User: The site is a helical stretch of a restriction endonuclease from Alteromonadales, where aromatic and aliphatic side chains lie among arginines and lysines. How does a minibinder cover the greasy parts while accommodating the positive charges?

Target: MIDALQQLHSHWPFVILGALLLATLLARRFKPRHVFYRWVAKKHLARLQRIPTAQQQFGFIRSVNPYIFEEMVLTSFERAGCRVKRSTRYSGDGGKDGEVKFRGQWHFVQSKRYASHIKVEHVKAFRALCDKRNVRGVFVHCGRTSKGSWSSLGNNIAMISGGKLLTLLVSHQLPD

Starting binder: SIGEMFEDNRWIAKFFKKNPEKYEDFLDYLRDEVANGSSKQYRIAIFLALILIQPFYEIEKKQ

The predicted pose of the binder on its target:
């Protein structure tokens, strides 16, 4: 035992450097906040199924943490049978939460939790990303539509909201 | 970064300080993900989360 401790002391600088390298590599791969958000999202999806009316379900959805809403959407796509790639960042990623694959084609996904009306600039930014990357997209939101038209999505962006959002989040099925 | 990892763990521990009744459910979730998770790399990351969160929780619980 003492000899093992003395050997460890004689290599102490390399042990410290090795531990720092390992900690750095773990910090790049380990995202504790993402693990926590996914757990909460699964709890929220289960709670959502127990809420009796659509009006109350939207009230709940509109009050959740925006990052948890993003995870609720991605988990629901997985439960609907889609392959999902999650982004490694919840901020600074430039406008998508991840990708979902169905019918052999990957789609960008962005979900936005709104307390009230949707913001057209968010939809336009997502469309620009999808156009730039030549990839189809799905924009998912829980917000309210204003009287003005927000429908200029182009042919490559699908929108999931309203009843379609509940089909995804509650029934775990791709909406029509 | 290492700083973001520690900050995230501290933040999670503060959540369970405010919601202590949910902590065992979270640990059960982590154990299930280690056993049945979608990929080996993800399962290793969850196992590390399980090991790291308990010391942070005990520290925050004392405050």
């Amino acid at each position: 035992m003492i000899d093992a401790l003395q050997q460890l002391h004689s290599h102490w600088p390399f042990v410290i450097l090795g531990a720092l390298l390992l900690a750095t590599l773990l910090a790049r791969r380990f995202k504790p906040r993402h693990v926590f958000y996914r757990w909460v999202a699964k709890k929220h999806l289960a709670r959502l199924q127990r809420i009796p009316t659509a009006q109350q379900q939207f009230g709940f959805i509109r009050s959740v943490n925006p990052y948890i809403f993003e995870e609720m959407v991605l988990t629901s796509f997985e439960r609907a049978g889609c392959r999902v790639k999650r982004s490694t960042r919840y901020s600074g990623d430039g406008g998508k939460d991840g990708e979902v694959k169905f019918r052999g084609q990957w789609h960008f996904v962005q979900s936005k939790r709104y307390a009230s009306h949707i913001k057209v600039e968010h939809v336009k930014a997502f469309r620009a990303l999808c156009d730039k990357r030549n990839v189809r997209g799905v924009f998912v939101h829980c917000g309210r539509t204003s009287k003005g038209s927000w429908s200029s999505l182009g042919n490559n962006i699908a929108m999931i909201s309203g009843g379609k959002l509940l089909t995804l989040l509650v029934s775990h099925q791709l909406p029509d | 970064s290492i700083g973001e990892m520690f900050e995230d763990n501290r933040w999670i521990a503060k959540f369970f300080k405010k919601n202590p009744e949910k902590y065992e459910d979270f640990l059960d979730y982590l154990r299930d993900e280690v056993a049945n998770g979608s990929s080996k790399q993800y399962r290793i990351a969850i196992f590390l989360a399980l090991i790291l969160i308990q010391p942070f929780y005990e520290i925050e619980k004392k405050q």

Reply: It starts with three helices, setting nonpolar side chains against the target's P32, F36 and W39, and carboxylates against its R33, K42 and K43. All structures and binding outcomes here are computed, not measured.

User: In what direction, if any, would the binder replacement I46H move predicted binding?

Reply: Upward, so this mutant becomes the incumbent, the best design so far and the base for the next replacement. In helix 3, histidine touches the target's V35 just as isoleucine does. Elsewhere, binder K22 gains contact with target W39, and binder A49 with V35. The benefit may be indirect, since the histidine's own contact does not explain it.

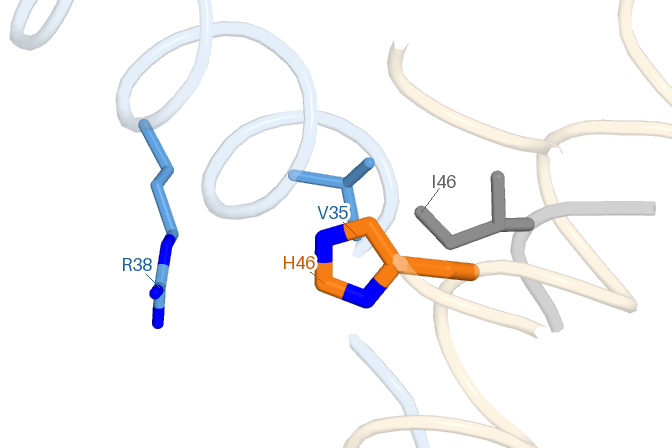
I46H beside target V35 and R38, with the old side chain gray, the new one orange and target residues blue. The close-ups each come from a single predicted structure, whose polar contacts are dashed; some don't hold up in repeat predictions, and the text doesn't count them.

User: What happens to modelled binding if we go with I12Y?

Reply: It gets much weaker, and I12 stays. This helix 1 isoleucine rests against the target's P32 and F36. Tyrosine keeps F36 and hydrogen bonds to the backbone of P32 and R33, but the nonpolar contact with P32 goes, and binder D8 stops nestling against P32 and R33. The larger ring probably fits poorly, despite its hydrogen bonds.

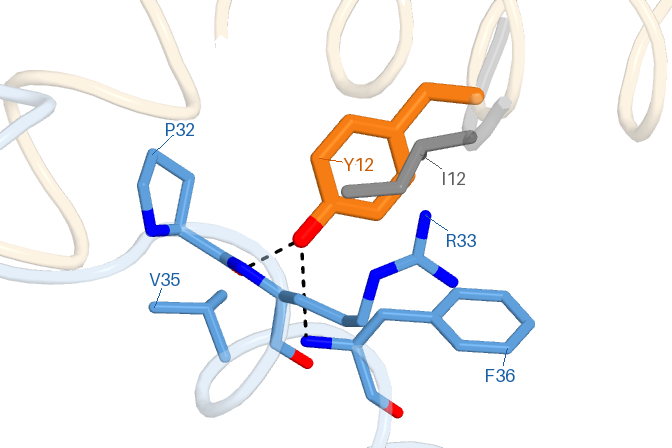
I12Y with target P32, R33, V35 and F36.

User: Would you expect I12G to help this binder engage the target?

Reply: No, it should hinder engagement badly, so the incumbent stands. Glycine only grazes target F36 and loses P32. The binder shifts, its M5 and D8 also leaving P32 as its L48 arrives there. Removing the side chain probably leaves a hollow and loosens the helix.

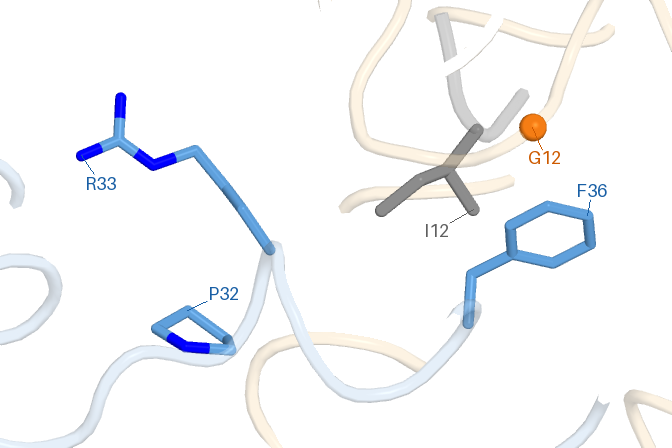
I12G with target P32, R33 and F36.

User: Which way, if any, would L52Y move predicted binding?

Reply: Upward, and Y52 joins H46 in the incumbent. In helix 3, leucine touches the target's A23, whereas tyrosine reaches its L20 and hydrogen bonds to its T24. Binder D8 also gains a hydrogen bond to the target's R33 backbone, although binder M5 and I44 lose target A27 and F30, respectively. A longer side chain with a polar tip may suit this partly polar surface.

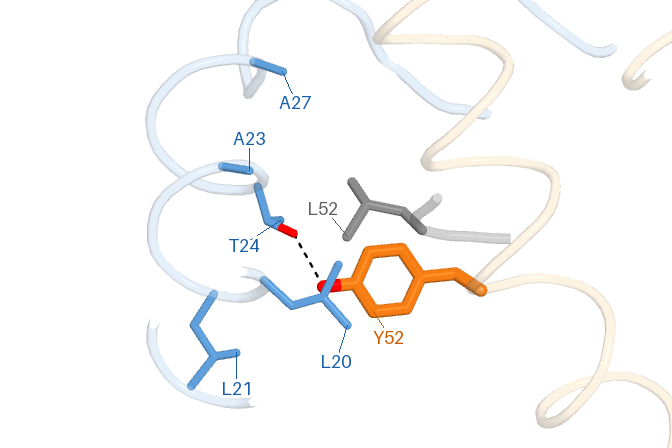
L52Y with target L20, L21, A23, T24 and A27.

User: What becomes of computed binding with D8E?

Reply: It weakens, so D8 is kept. In helix 1, both acids lie against the target's P32 and R33 and hydrogen bond to the R33 backbone, but only aspartate forms a salt bridge with that arginine. The extra methylene seems to misplace the charge, and a new contact between binder L48 and target L26 does not compensate.

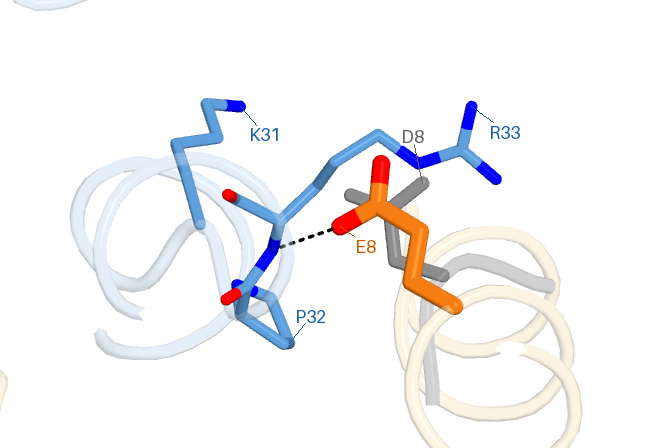
D8E with target K31, P32 and R33.

User: Would you expect F16D to help engagement?

Reply: No, it should hinder it severely, and F16 remains. This helix 1 phenylalanine lies against the target's F36 and W39. With aspartate, the prediction finds no reliable placement for the binder, so there are no new contacts to interpret. Trading an aromatic ring for a charge that is costly to bury is the likely problem.

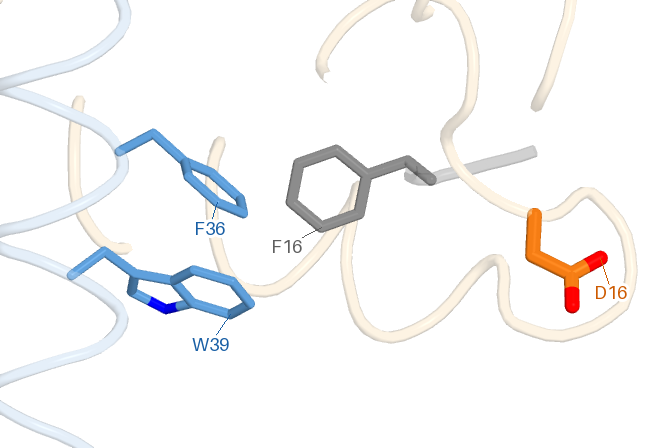
F16D, with the mutant overlaid on the earlier design's pose, beside target F36 and W39.

User: In what direction would L48F move predicted binding, if at all?

Reply: No direction; it stays about level, and L48 is retained. In this incumbent, the helix 3 leucine touches target A23. Phenylalanine instead meets L26, A27 and F30, and binder M5 regains A27. The ring appears to fit, but touching more of the target does not by itself make a better design.

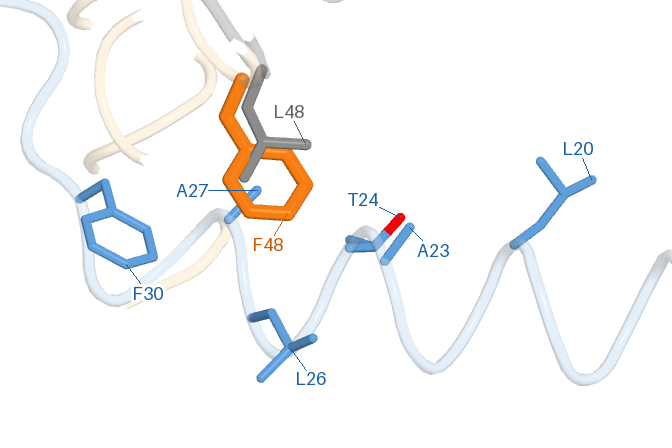
L48F with target L20, A23, T24, L26, A27 and F30.

User: What happens to modelled binding if we choose A45E?

Reply: It improves, and E45 is carried forward with H46 and Y52. The helix 3 alanine touches the target's F30, while glutamate gives up that contact and forms a salt bridge with the target's R38. Pairing with a nearby positive charge is plausibly worth more than a methyl group's small nonpolar contact.

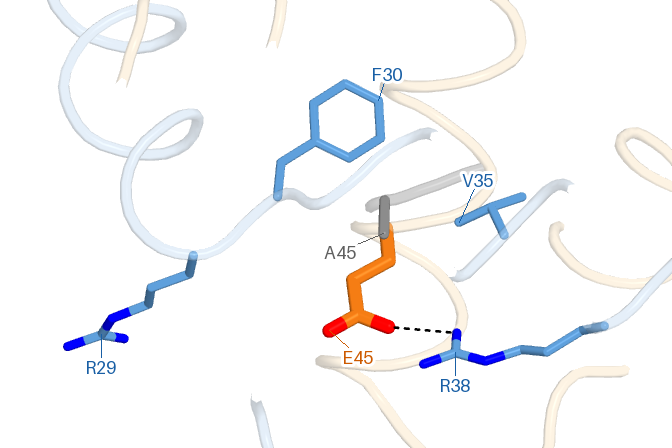
A45E with target R29, F30, V35 and R38.

User: Should S38V help the binder engage?

Reply: No, it is predicted to hinder engagement, so S38 stays. This loop serine just brushes the target's E78, and valine makes no lasting contact. Binder K22 loses target W39 and binder Y29 loses target R38, though binder Y52 gains target A27. A branched, nonpolar residue may alter the loop and nudge the adjoining helices.

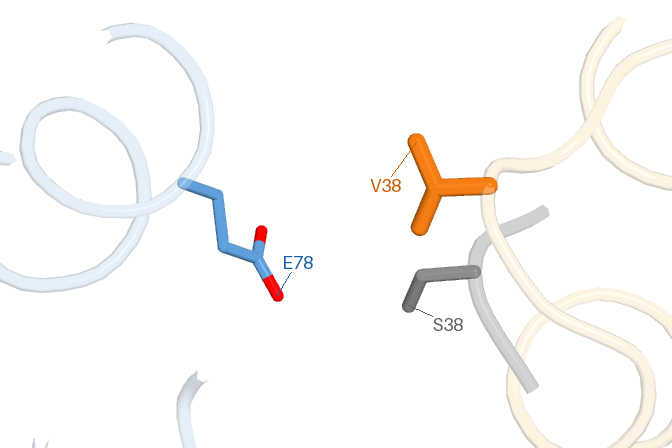
S38V with target E78.

User: Where would I12D move predicted binding, if anywhere?

Reply: Sharply downward, leaving the incumbent unchanged. Isoleucine's contacts with target P32 and F36 give way to a complex with no trustworthy arrangement. Taken with tyrosine and glycine, aspartate suggests that this position needs a nonpolar side chain of moderate size.

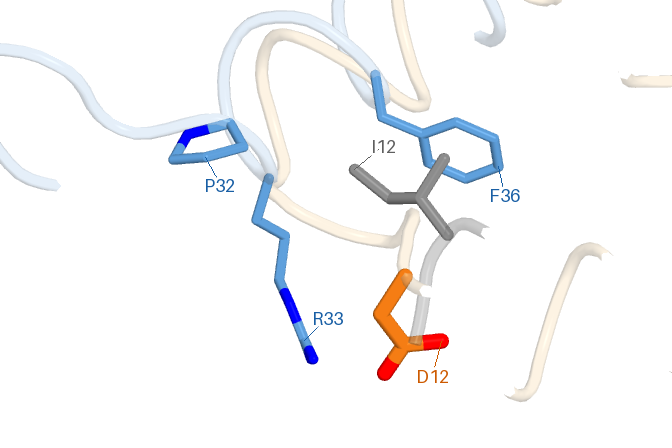
I12D, with the mutant overlaid on the earlier design's pose, beside target P32, R33 and F36.

User: What happens to computed binding with E33P?

Reply: It gets far weaker, and E33 is kept. The helix 2 glutamate forms a salt bridge with the target's K42, while proline has no stable partner. The binder moves, and its A49 loses target V35. Proline both removes the charge and tends to disrupt helices, and this mutant cannot separate those effects.

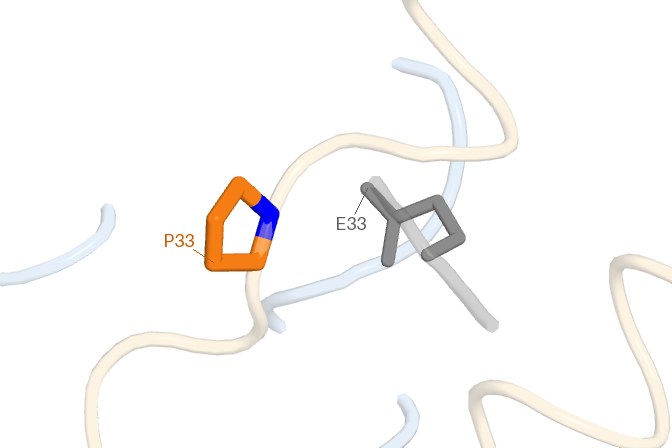
E33P, with the old binder overlaid on the new pose and no target residue near enough to draw.

User: Would you expect L48F to help now that E45 is present?

Reply: No, predicted engagement seems unaffected, so leucine stays. L48 now touches target L26 and F30, and phenylalanine adds A27. Binder E4 gains a salt bridge with target K31, while binder I44 and E45 take over from M5 and A49 against F30. These changes may simply balance out.

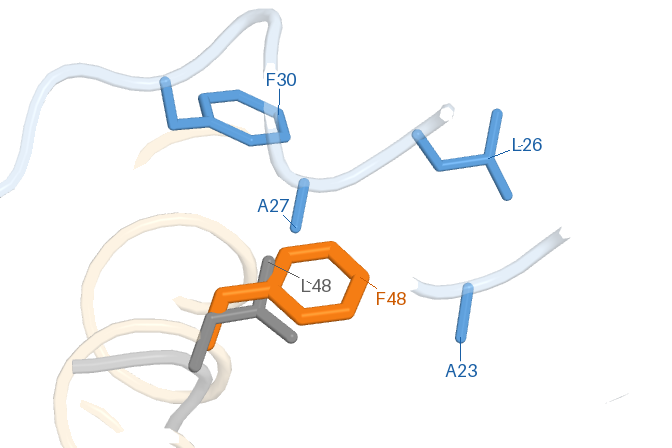
L48F with target A23, L26, A27 and F30.

User: In what direction, if any, would Y29W move modelled binding?

Reply: It stays roughly put, and Y29 remains. In helix 2, tyrosine lies along the target's R38, W39 and K42. Tryptophan keeps these and adds V35, while binder H46 picks up R38. Either ring can presumably cover the indole and the aliphatic stems of the basic residues.

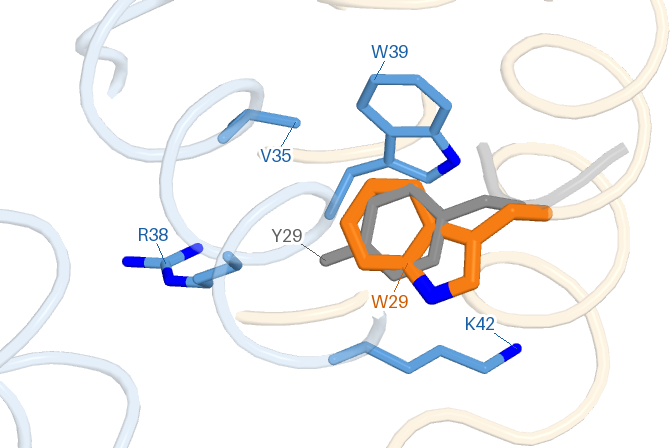
Y29W with target V35, R38, W39 and K42.

User: What happens to predicted binding if we go with L48G?

Reply: It weakens greatly, so the incumbent holds. Glycine loses leucine's contacts with target L26 and F30, and the binder repositions. Binder K22 leaves target W39, and binder Y29 and Y42 leave target R38. Since phenylalanine is tolerated, this position probably needs nonpolar bulk, helix support or both, more than one exact shape.

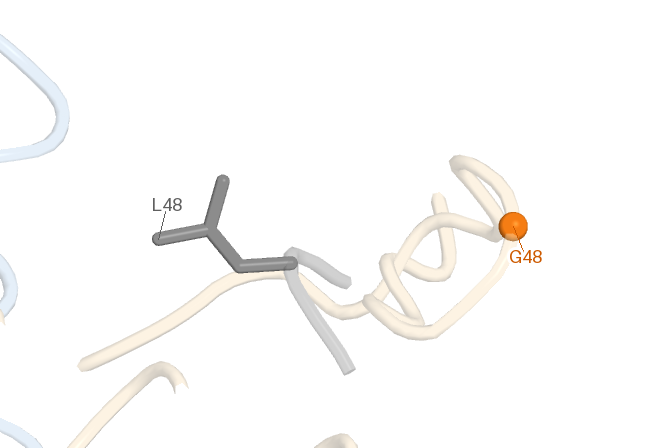
L48G, with the old binder overlaid on the new pose and no target residue near enough to draw.

User: Would you expect N9L to aid engagement?

Reply: No, it seems unaffected in the prediction, and N9 stays. Asparagine and leucine both touch target P32 from helix 1, with nothing changing elsewhere. Extra hydrophobicity apparently adds little here.

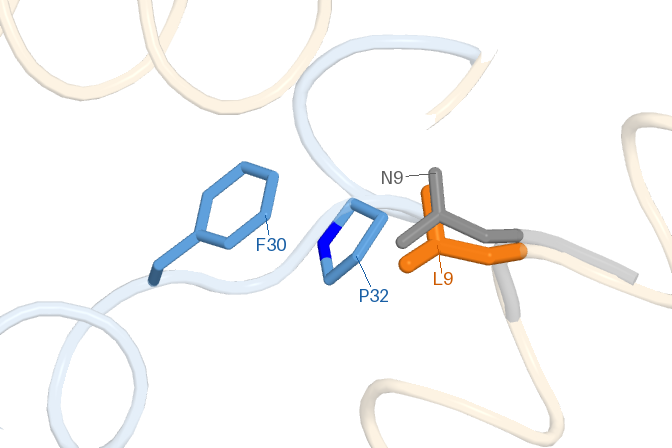
N9L with target F30 and P32.

User: Which way, if any, would I2L move computed binding?

Reply: Neither way to speak of, so I2 is retained. Near the start of helix 1, isoleucine skims the target's T24 and leucine skims its A27. Such marginal contact probably gives the shape of the side chain little influence.

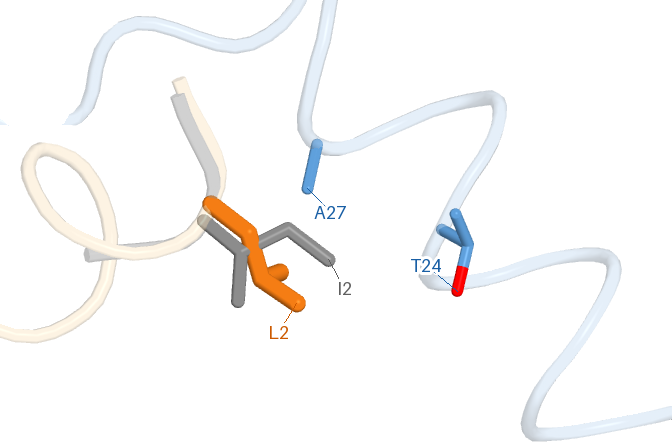
I2L with target T24 and A27.

User: Which design comes out best overall?

Reply: The one carrying A45E, I46H and L52Y. It is predicted to bind far better than the starting design, with a confidently modelled interface. Its Y52 now rests on target F30, so the earlier hydrogen bond to T24 is not a fixed feature.

Final binder: SIGEMFEDNRWIAKFFKKNPEKYEDFLDYLRDEVANGSSKQYRIEHFLALIYIQPFYEIEKKQ

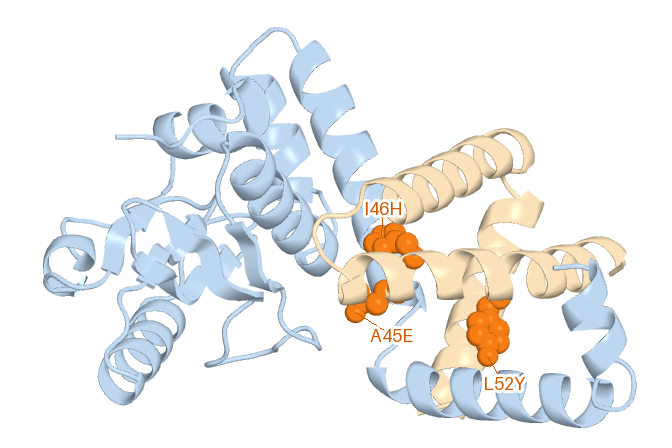
The whole final complex, with the target pale blue, the binder pale orange and side chains that differ from the start as orange spheres.

User: So what does this target want from a binder?

Reply: The predictions favor nonpolar cover for its P32, F36 and W39, with a medium aliphatic side chain at binder position 12 and an aromatic at 16. Binder W11, F15 and F26 share that patch, though none is varied here. Position 48 takes leucine or phenylalanine against target L26 and F30, and position 29 takes tyrosine or tryptophan. Histidine at 46 and tyrosine at 52 are favored, for less certain reasons.

Around this core, the predictions favor acids of the right reach: binder D8 for target R33, E45 for R38, E33 for K42 and, though untested, D25 for K43. They argue against aspartate at binder positions 12 or 16, glycine at 12 or 48, tyrosine at 12, glutamate at 8, proline at 33 and valine in the loop at 38.